The target is the flagellar transcriptional regulator FlhC from a Gammaproteobacteria bacterium.

Target sequence: MNLEETAVLLLLRSQHLDVGTIMDLLDLGDREFREMTTRNSQIHELLEARRQGTLPAIEVEPKQCLACSEWFMPYASERYCSDPCKVAGNIQNV

Starting minibinder sequence: QREFERDDDERERRRLEREIRRLERIYERLARKADDVMEELKEAENNDGGPDGDDRKRRRLIAILRELMRYLQELMELIKEEMEELRDALDQ

Here is the predicted structure of the unmutated complex.
């Protein structure tokens, strides 16, 4: 996944920025953005969730990471504070 | 055949320079947005909402803004790293 796709995913997860603002910040045109959503299913899924209003609510209370035990503010139903911790937890659950 | 390779090298160098300037613009836009989010966060943290029960809505806004700040900062660091890689490629 390239830098631009990573950037779109990070900013879409925020729920605070509309798509037009995200495209403006990242200097993305309509064609580039549509091509990106076509080739990256995570972006497509986030856009659909935001459009339908089915994006999970942001938690207002901190939780402990299941891998490293650090307190963090989860997005939706997250139980890990970071992607490295999520990977570590998934390996142990297999 | 080396003369053609030199023209390709100059074209690639100009492409890298354009990409660096593009990333610098994006970095500056993100930095300004982060400043705006920080001010918005400070306002939300200092507005206690009073006794009328808007505390959950305020805490949700604070959580959203803190998460957005984390994402902006993470992205700015990724862009900074990419720019450093491109500059290193130019200096070879």
């Amino acid at each position: 996944m390239n830098l631009e796709e990573t950037a779109v995913l990070l900013l879409l997860r925020s729920q605070h920025l509309d798509v037009g603002t995200i495209m403006d910040l990242l200097d993305l045109g309509d064609r580039e953005f549509r091509e990106m959503t076509t080739r990256n299913s995570q972006i497509h899924e986030l856009l659909e969730a935001r459009r339908q209003g089915t994006l999970p609510a942001i938690e207002v209370e901190p939780k402990q990471c299941l891998a490293c035990s650090e307190w963090f503010m989860p997005y939706a139903s997250e139980r890990y504070c970071s992607d490295p911790c999520k990977v570590a937890g998934n390996i142990q659950n297999v | 055949q080396r003369e053609f390779e030199r023209d390709d090298d100059e074209r690639e160098r100009r492409r890298l320079e354009r990409e660096i300037r593009r990333l610098e613009r994006i970095y500056e836009r993100l930095a300004r947005k982060a400043d705006d989010v920080m001010e918005e966060l400070k306002e939300a943290e200092n507005n206690d909402g009073g006794p009328d029960g808007d505390d959950r809505k305020r805490r949700r806004l604070i959580a959203i803004l803190r998460e957005l700040m984390r994402y902006l900062q993470e992205l700015m660091e990724l862009i900074k790293e990419e720019m450093e890689e491109l500059r290193d490629a130019l200096d070879q």

All structures and binding changes here are computed predictions, not measurements.

## Variant 1

What does R70Y+L78A do to the starting binder?

Prediction: The pair is predicted to improve binding and becomes the baseline. On the binder's second helix, Arg70 has no steady contact, whereas Tyr70 packs against target Pro62, Trp71, Phe72 and Met73. Position 78 only grazes the target either way. The binder shifts, bringing its Met38 and Leu41 onto target Trp71. An aromatic ring on this nonpolar patch is the likely gain, though neither mutation is tested alone.

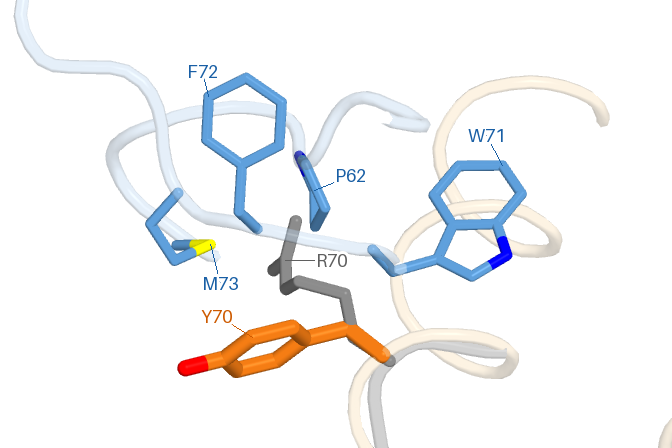
R70Y beside target Pro62, Trp71, Phe72 and Met73, with the old side chain gray, the new one orange and target residues blue. Each close-up shows one of several predicted models, with close polar atoms joined by dashes; the description keeps to bonds found in a majority of the models.

## Variant 2

How does the baseline respond to L75E+E77Y?

Prediction: Binding is predicted to be severely impaired, with no reliable placement of the binder. In the baseline, its Leu75 rests on target Ala7 and Leu11, while its Glu77 lies near the like-charged target Glu70. Burying a carboxylate among those nonpolar residues probably costs more than removing the repulsion could repay.

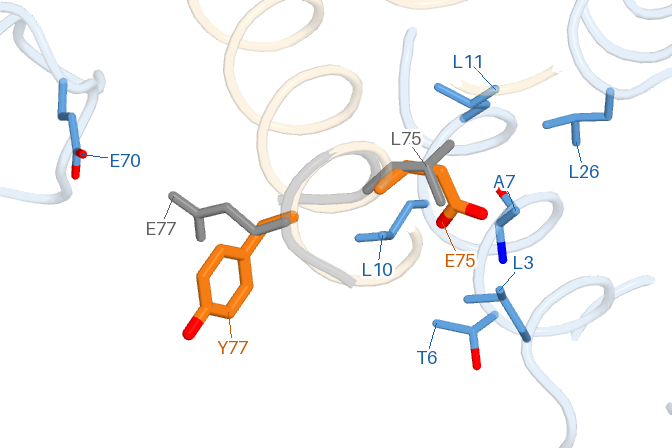
L75E+E77Y laid onto the baseline pose, near target Ala7, Leu11 and Glu70.

## Variant 3

What follows from Y71L+I79A?

Prediction: These mutations are predicted to impair binding greatly. Binder Tyr71 hydrogen-bonds to target Arg13 and packs against Arg13 and Ser14; leucine reaches only target Leu10. Ala79 keeps little of isoleucine's contact with target Leu3, and the binder shifts. Losing tyrosine's broad ring and polar tip may be the larger cost.

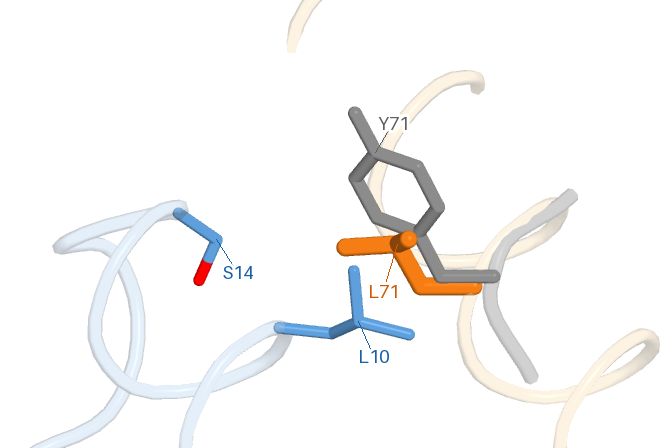
Y71L near target Leu10 and Ser14, with the old binder laid onto the new pose.

## Variant 4

How does Y71L+Q73R fare?

Prediction: Here the pair is predicted to impair binding sharply. Binder Leu71 again trades target Arg13 and Ser14 for Leu10. Binder Gln73 packs against target Glu70 and Trp71 and hydrogen-bonds to the Trp71 backbone, but arginine finds no lasting partner, despite the nearby acid. Both losses plausibly contribute.

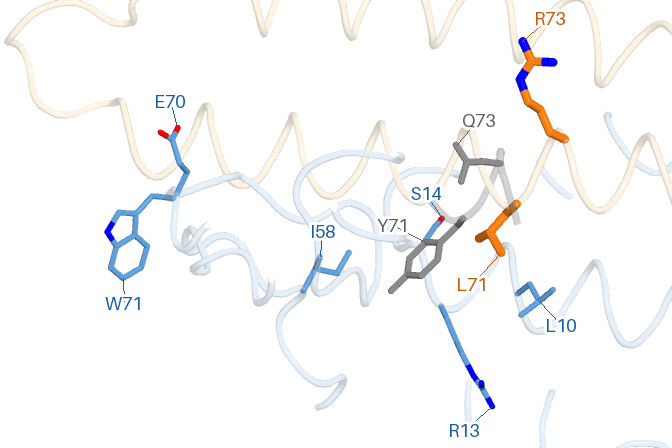
Y71L+Q73R with target Leu10, Arg13, Ser14, Glu70 and Trp71.

## Variant 5

What is the effect of E67V+M69L?

Prediction: The combination is predicted to impair binding. Binder Val67 keeps glutamate's contact with target Ile58 and adds Glu61. Leu69, however, loses methionine's contact with target Trp71, as do binder Met38, Leu41 and Tyr70. Methionine's long, flexible chain may reach that ring where branched leucine cannot.

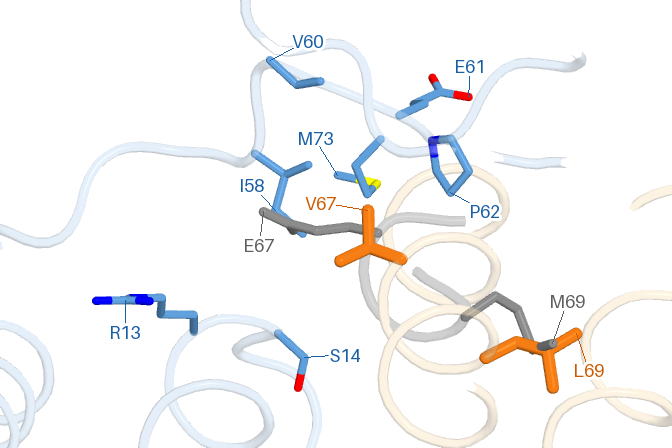
E67V+M69L with target Ile58, Glu61, Pro62 and Met73.

## Variant 6

Where does E67D+L72M leave binding?

Prediction: Binding is predicted to be impaired. Binder Asp67 still touches target Ile58, and Met72 brushes target Leu11 just as leucine does. The binder shifts, taking its Met38 and Leu41 off target Trp71 and breaking the salt bridge from its Arg66 to target Glu61. The contacts at the mutated positions do not explain this.

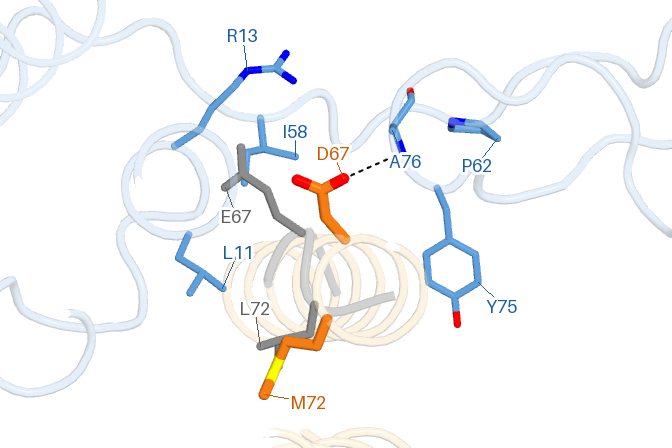
E67D+L72M with target Leu11, Arg13 and Ile58.

## Variant 7

What happens with M69Q+Y71I?

Prediction: This variant is predicted to impair binding. Binder Gln69 gives up methionine's packing on target Trp71. Ile71 settles on target Leu10, without tyrosine's contacts to Arg13 and Ser14. A polar amide is probably a poorer partner for tryptophan, and isoleucine's side chain cannot hydrogen-bond.

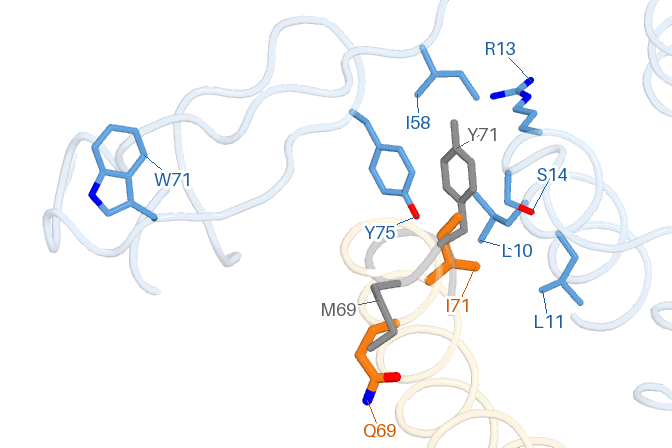
M69Q+Y71I with target Leu10, Arg13, Ser14 and Trp71.

## Variant 8

How does L68M+M69K compare with the baseline?

Prediction: It is predicted to impair binding substantially. Binder Leu68 fits against Ser14, His16 and Leu17 in a target loop, while methionine retains only Leu17. Lys69 loses target Trp71, and the binder moves. Leucine's branched shape seems to fill this loop better, although the charge at 69 may share the blame.

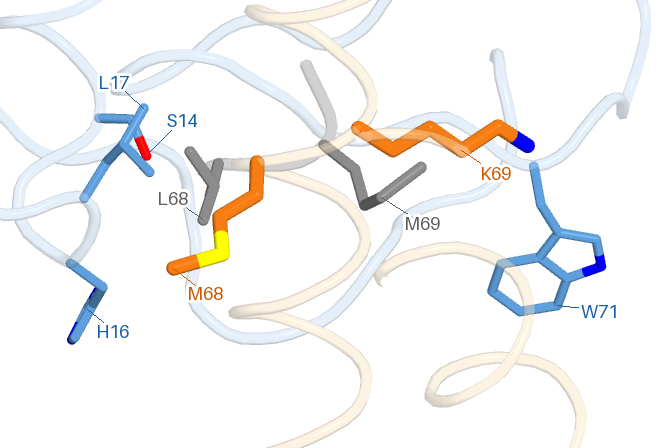
L68M+M69K with target Ser14, His16, Leu17 and Trp71.

## Variant 9

What does R22K+R29E do on the binder's first helix?

Prediction: A large impairment of binding is predicted, and the model cannot settle on a pose. Baseline Arg22 forms a salt bridge with target Glu4. Binder Arg29 hydrogen-bonds to the backbone of target Asp24, packs on Leu25 and pairs with Asp27. Lysine preserves the charge at 22, so the likelier culprit is Glu29 facing an acidic stretch.

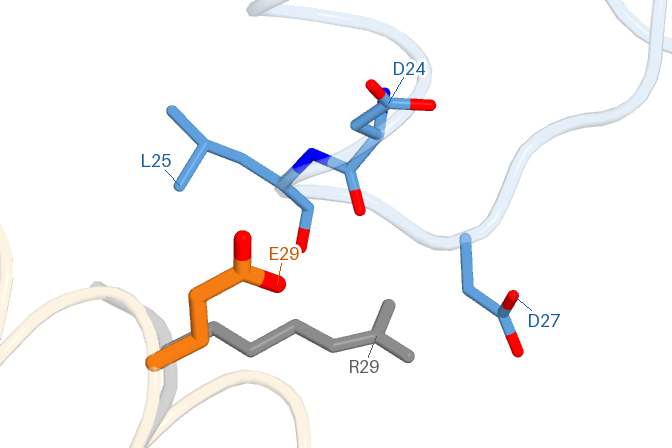
R29E laid onto the baseline pose, near target Asp24, Leu25 and Asp27.

## Variant 10

What comes of R29E+Y71R?

Prediction: Together they are predicted to impair binding heavily, leaving the binder's position uncertain. Its Glu29 would again face target Asp24 and Asp27, while its Arg71 would put a positive charge where tyrosine meets target Arg13. Repulsion is plausible at both sites.

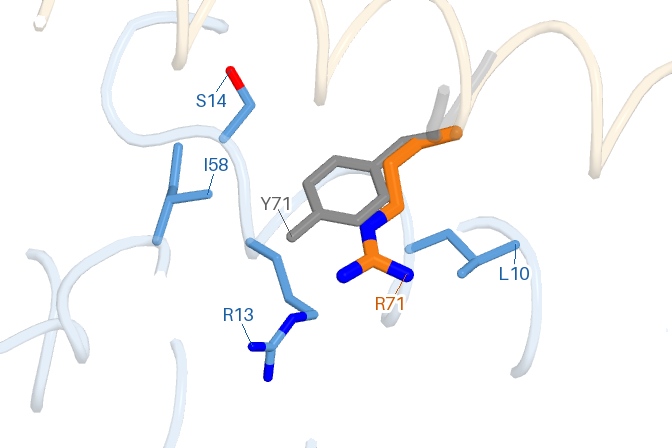
Y71R with target Leu10, Arg13, Ser14 and Ile58.

## Variant 11

How does the binder respond to A63F+L75D?

Prediction: Binding is predicted to be strongly impaired, and no dependable pose emerges. Binder Ala63 only skims target Glu61, so the effect of a bulky ring there is unclear. Asp75 replaces the leucine lying on target Ala7 and Leu11. As with glutamate, this suggests the nonpolar surface rejects an acid.

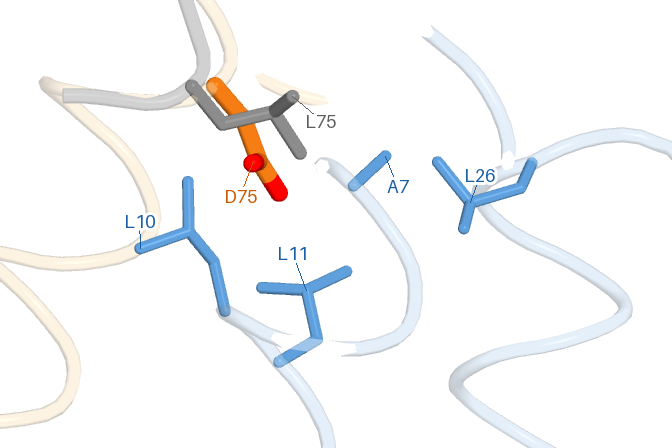
L75D laid onto the baseline pose, near target Ala7, Leu10, Leu11 and Leu26.

## Variant 12

What changes with R66K+L75V?

Prediction: The pair is predicted to improve binding and joins R70Y+L78A in the baseline. Binder Lys66 keeps arginine's salt bridge to target Glu61 and its packing on Trp71. Val75 holds target Ala7 and Leu11 and adds Leu10. Elsewhere, binder Leu30 gains target Leu26, and binder Arg29 exchanges its Asp27 salt bridge for a hydrogen bond to the target's Leu25 backbone. Compact valine may let the helices nest better, but the credit cannot be divided.

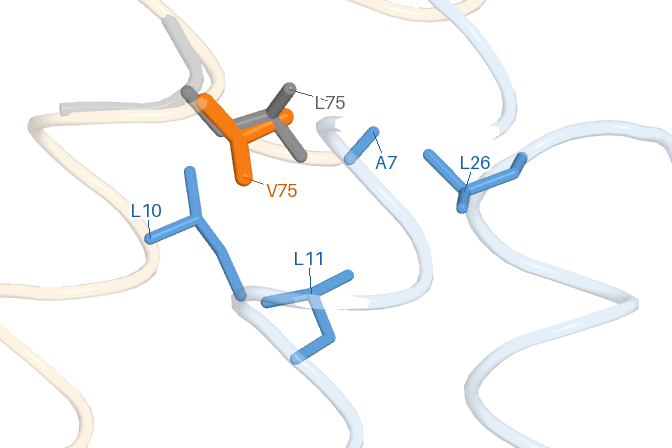
L75V with target Ala7, Leu10, Leu11 and Leu26.

## Variant 13

How does E67H+Y71L fare against this baseline?

Prediction: The mutations are predicted to impair binding. Binder His67 loses glutamate's packing on target Ile58 and only brushes Arg13. Leu71 keeps tyrosine's current partners, target Leu10 and Arg13, and adds Ser14. Yet the binder shifts, and its Met38 and Leu41 leave target Trp71. Tyrosine may therefore help set the binder's overall orientation.

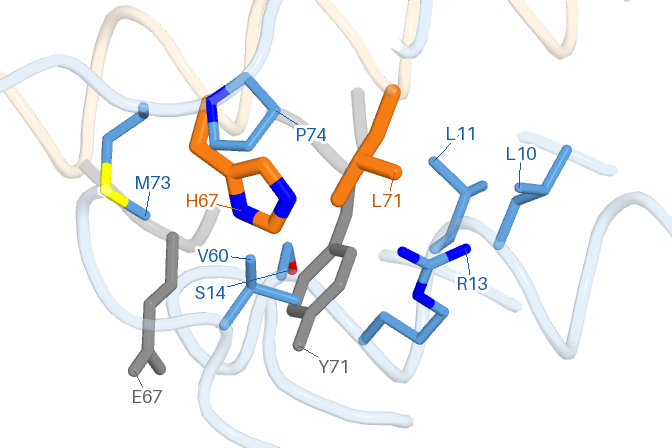
E67H+Y71L with target Leu10, Arg13, Ser14 and Val60.

## Variant 14

What is the result of E67H+E77R?

Prediction: Binding is predicted to stay about the same, so the baseline stands. Binder His67 now packs on target Ile58 and Pro62 and hydrogen-bonds to the Val60 backbone. Arg77 turns a like-charge pairing with target Glu70 into a salt bridge. These contacts do not explain the lack of gain, but histidine's tolerance here points toward Y71L as the problem in variant 13.

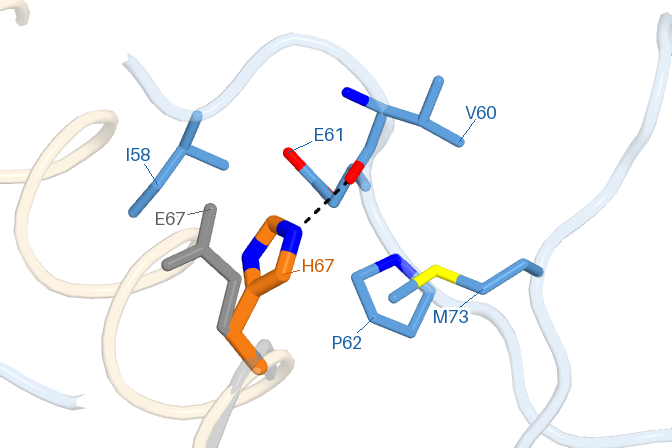
E67H with target Ile58, Val60, Glu61 and Pro62.

## Variant 15

What does E19R+L61Y do?

Prediction: Little change in binding is predicted, and neither mutation is kept. Binder Glu19 sits near the like-charged target Glu4, and arginine forms a salt bridge there instead. Tyr61, like leucine, has only a glancing contact with target His16. The new bridge may be worth little because water competes for charges at an interface's edge.

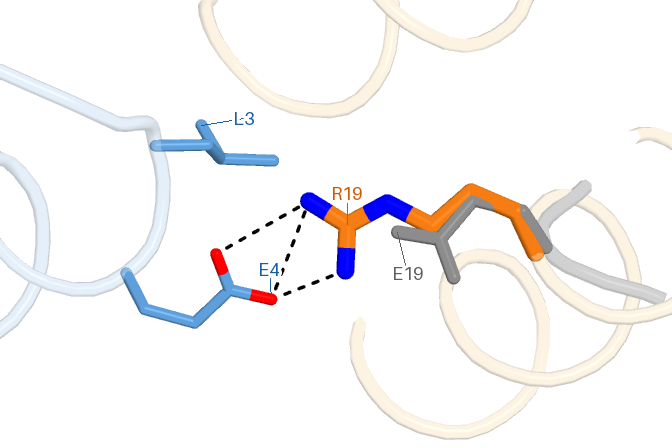
E19R with target Leu3 and Glu4.

## Variant 16

What follows from I64K+L86I?

Prediction: This combination is predicted to impair binding. Binder Ile64 packs on target Gln15 and His16, whereas lysine scarcely reaches His16. Binder Glu40 also loses its hydrogen bond to that histidine. Position 86 has no lasting contact in either form, so weaker packing at 64 is the probable cause.

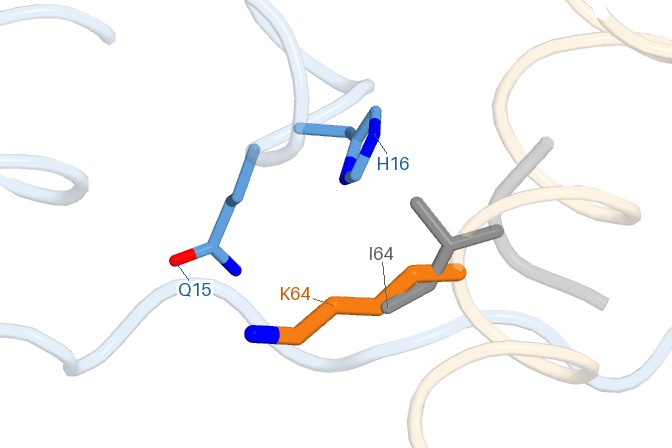
I64K with target Gln15 and His16.

## Variant 17

How does Q1S+I79A affect binding?

Prediction: Binding is predicted to be essentially unchanged, and the baseline stays. The binder's first residue makes no steady contact either way. Ala79 largely lets go of target Leu3, as does binder Leu23. That packing appears dispensable, which suggests Y71L drove the loss in variant 3, though the baseline there differs.

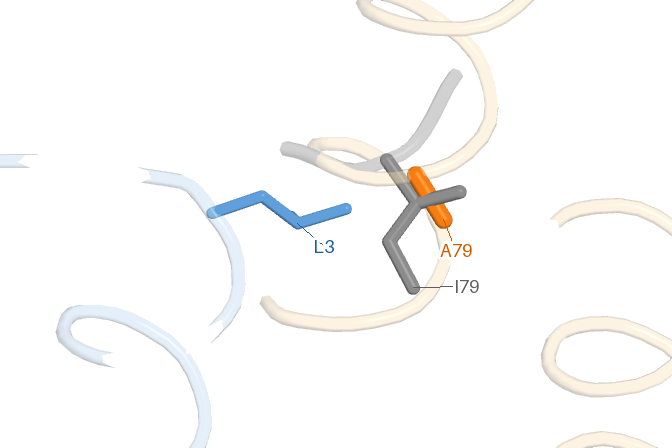
I79A beside target Leu3.

## Variant 18

What happens with R22H+K66H?

Prediction: The two histidines are predicted to impair binding. Binder His22 rests on target Asp27 in place of arginine's salt bridge to Glu4. His66 loses lysine's bridge to target Glu61 and its packing on Trp71. Shorter and mostly uncharged, histidine probably substitutes poorly at one or both sites.

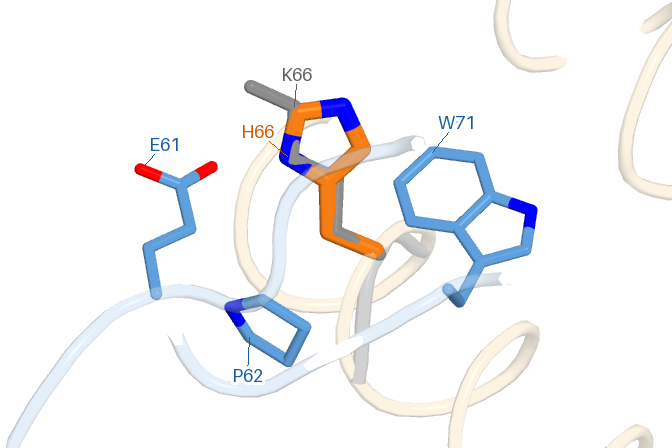
K66H with target Glu61, Pro62 and Trp71.

## Variant 19

What is the effect of R29W+R60G?

Prediction: Binding is predicted to be greatly impaired, with no trustworthy pose. Binder Arg29 hydrogen-bonds to the backbone of target Asp24 and Leu25, an arrangement that rigid, neutral tryptophan is unlikely to reproduce. Binder Arg60 only grazes target Gln15, but glycine could also destabilize the second helix.

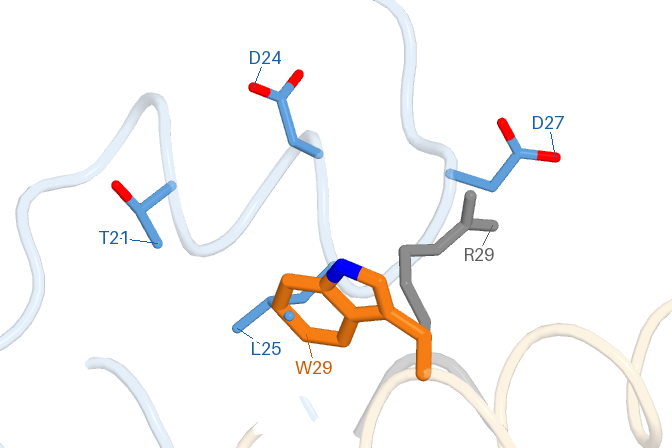
R29W laid onto the baseline pose, near target Asp24, Leu25 and Asp27.

## What this target wants

The best design is variant 12, carrying R66K+R70Y+L75V+L78A. It has a confidently modelled interface and is predicted to bind far better than the starting binder.

Final sequence: QREFERDDDERERRRLEREIRRLERIYERLARKADDVMEELKEAENNDGGPDGDDRKRRRLIAILKELMYYLQEVMEAIKEEMEELRDALDQ

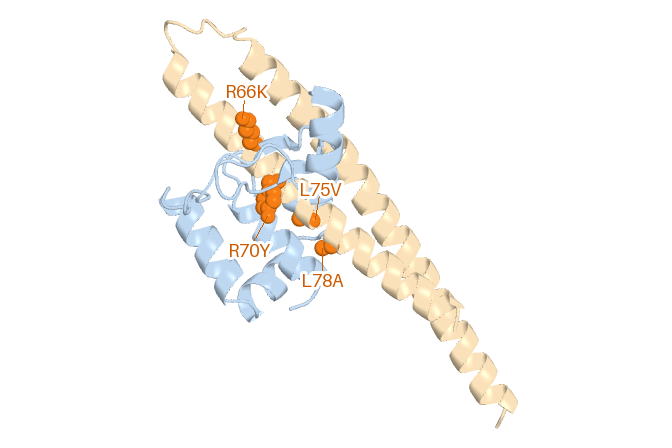
The whole final complex, with the target pale blue, the binder pale orange and side chains that differ from the start as orange spheres.

The predictions favor a binder that surrounds target Trp71. They favor an aromatic ring at binder position 70, methionine at 69 and glutamine at 73, supported by Met38 and Leu41. Many variants with poorer predicted binding lose the contacts from these last two.

Along the rest of the second helix, they favor tyrosine at 71 against target Leu10 and Arg13, and a compact nonpolar residue at 75 against target Ala7, Leu10 and Leu11. Branched nonpolar residues at 64 and 68 suit the target's His16 loop. Long, positive side chains are favored at binder 22, 29 and 66, facing target Glu4, the Asp24 to Asp27 stretch and Glu61, respectively.

The predictions argue against acids at binder 29 or 75, replacing its Tyr71 or Met69, and lysine at 64. New salt bridges from 19 or 77 bring no evident gain, and bulk at 79 appears optional. Because every variant pairs two mutations, these preferences remain inferences.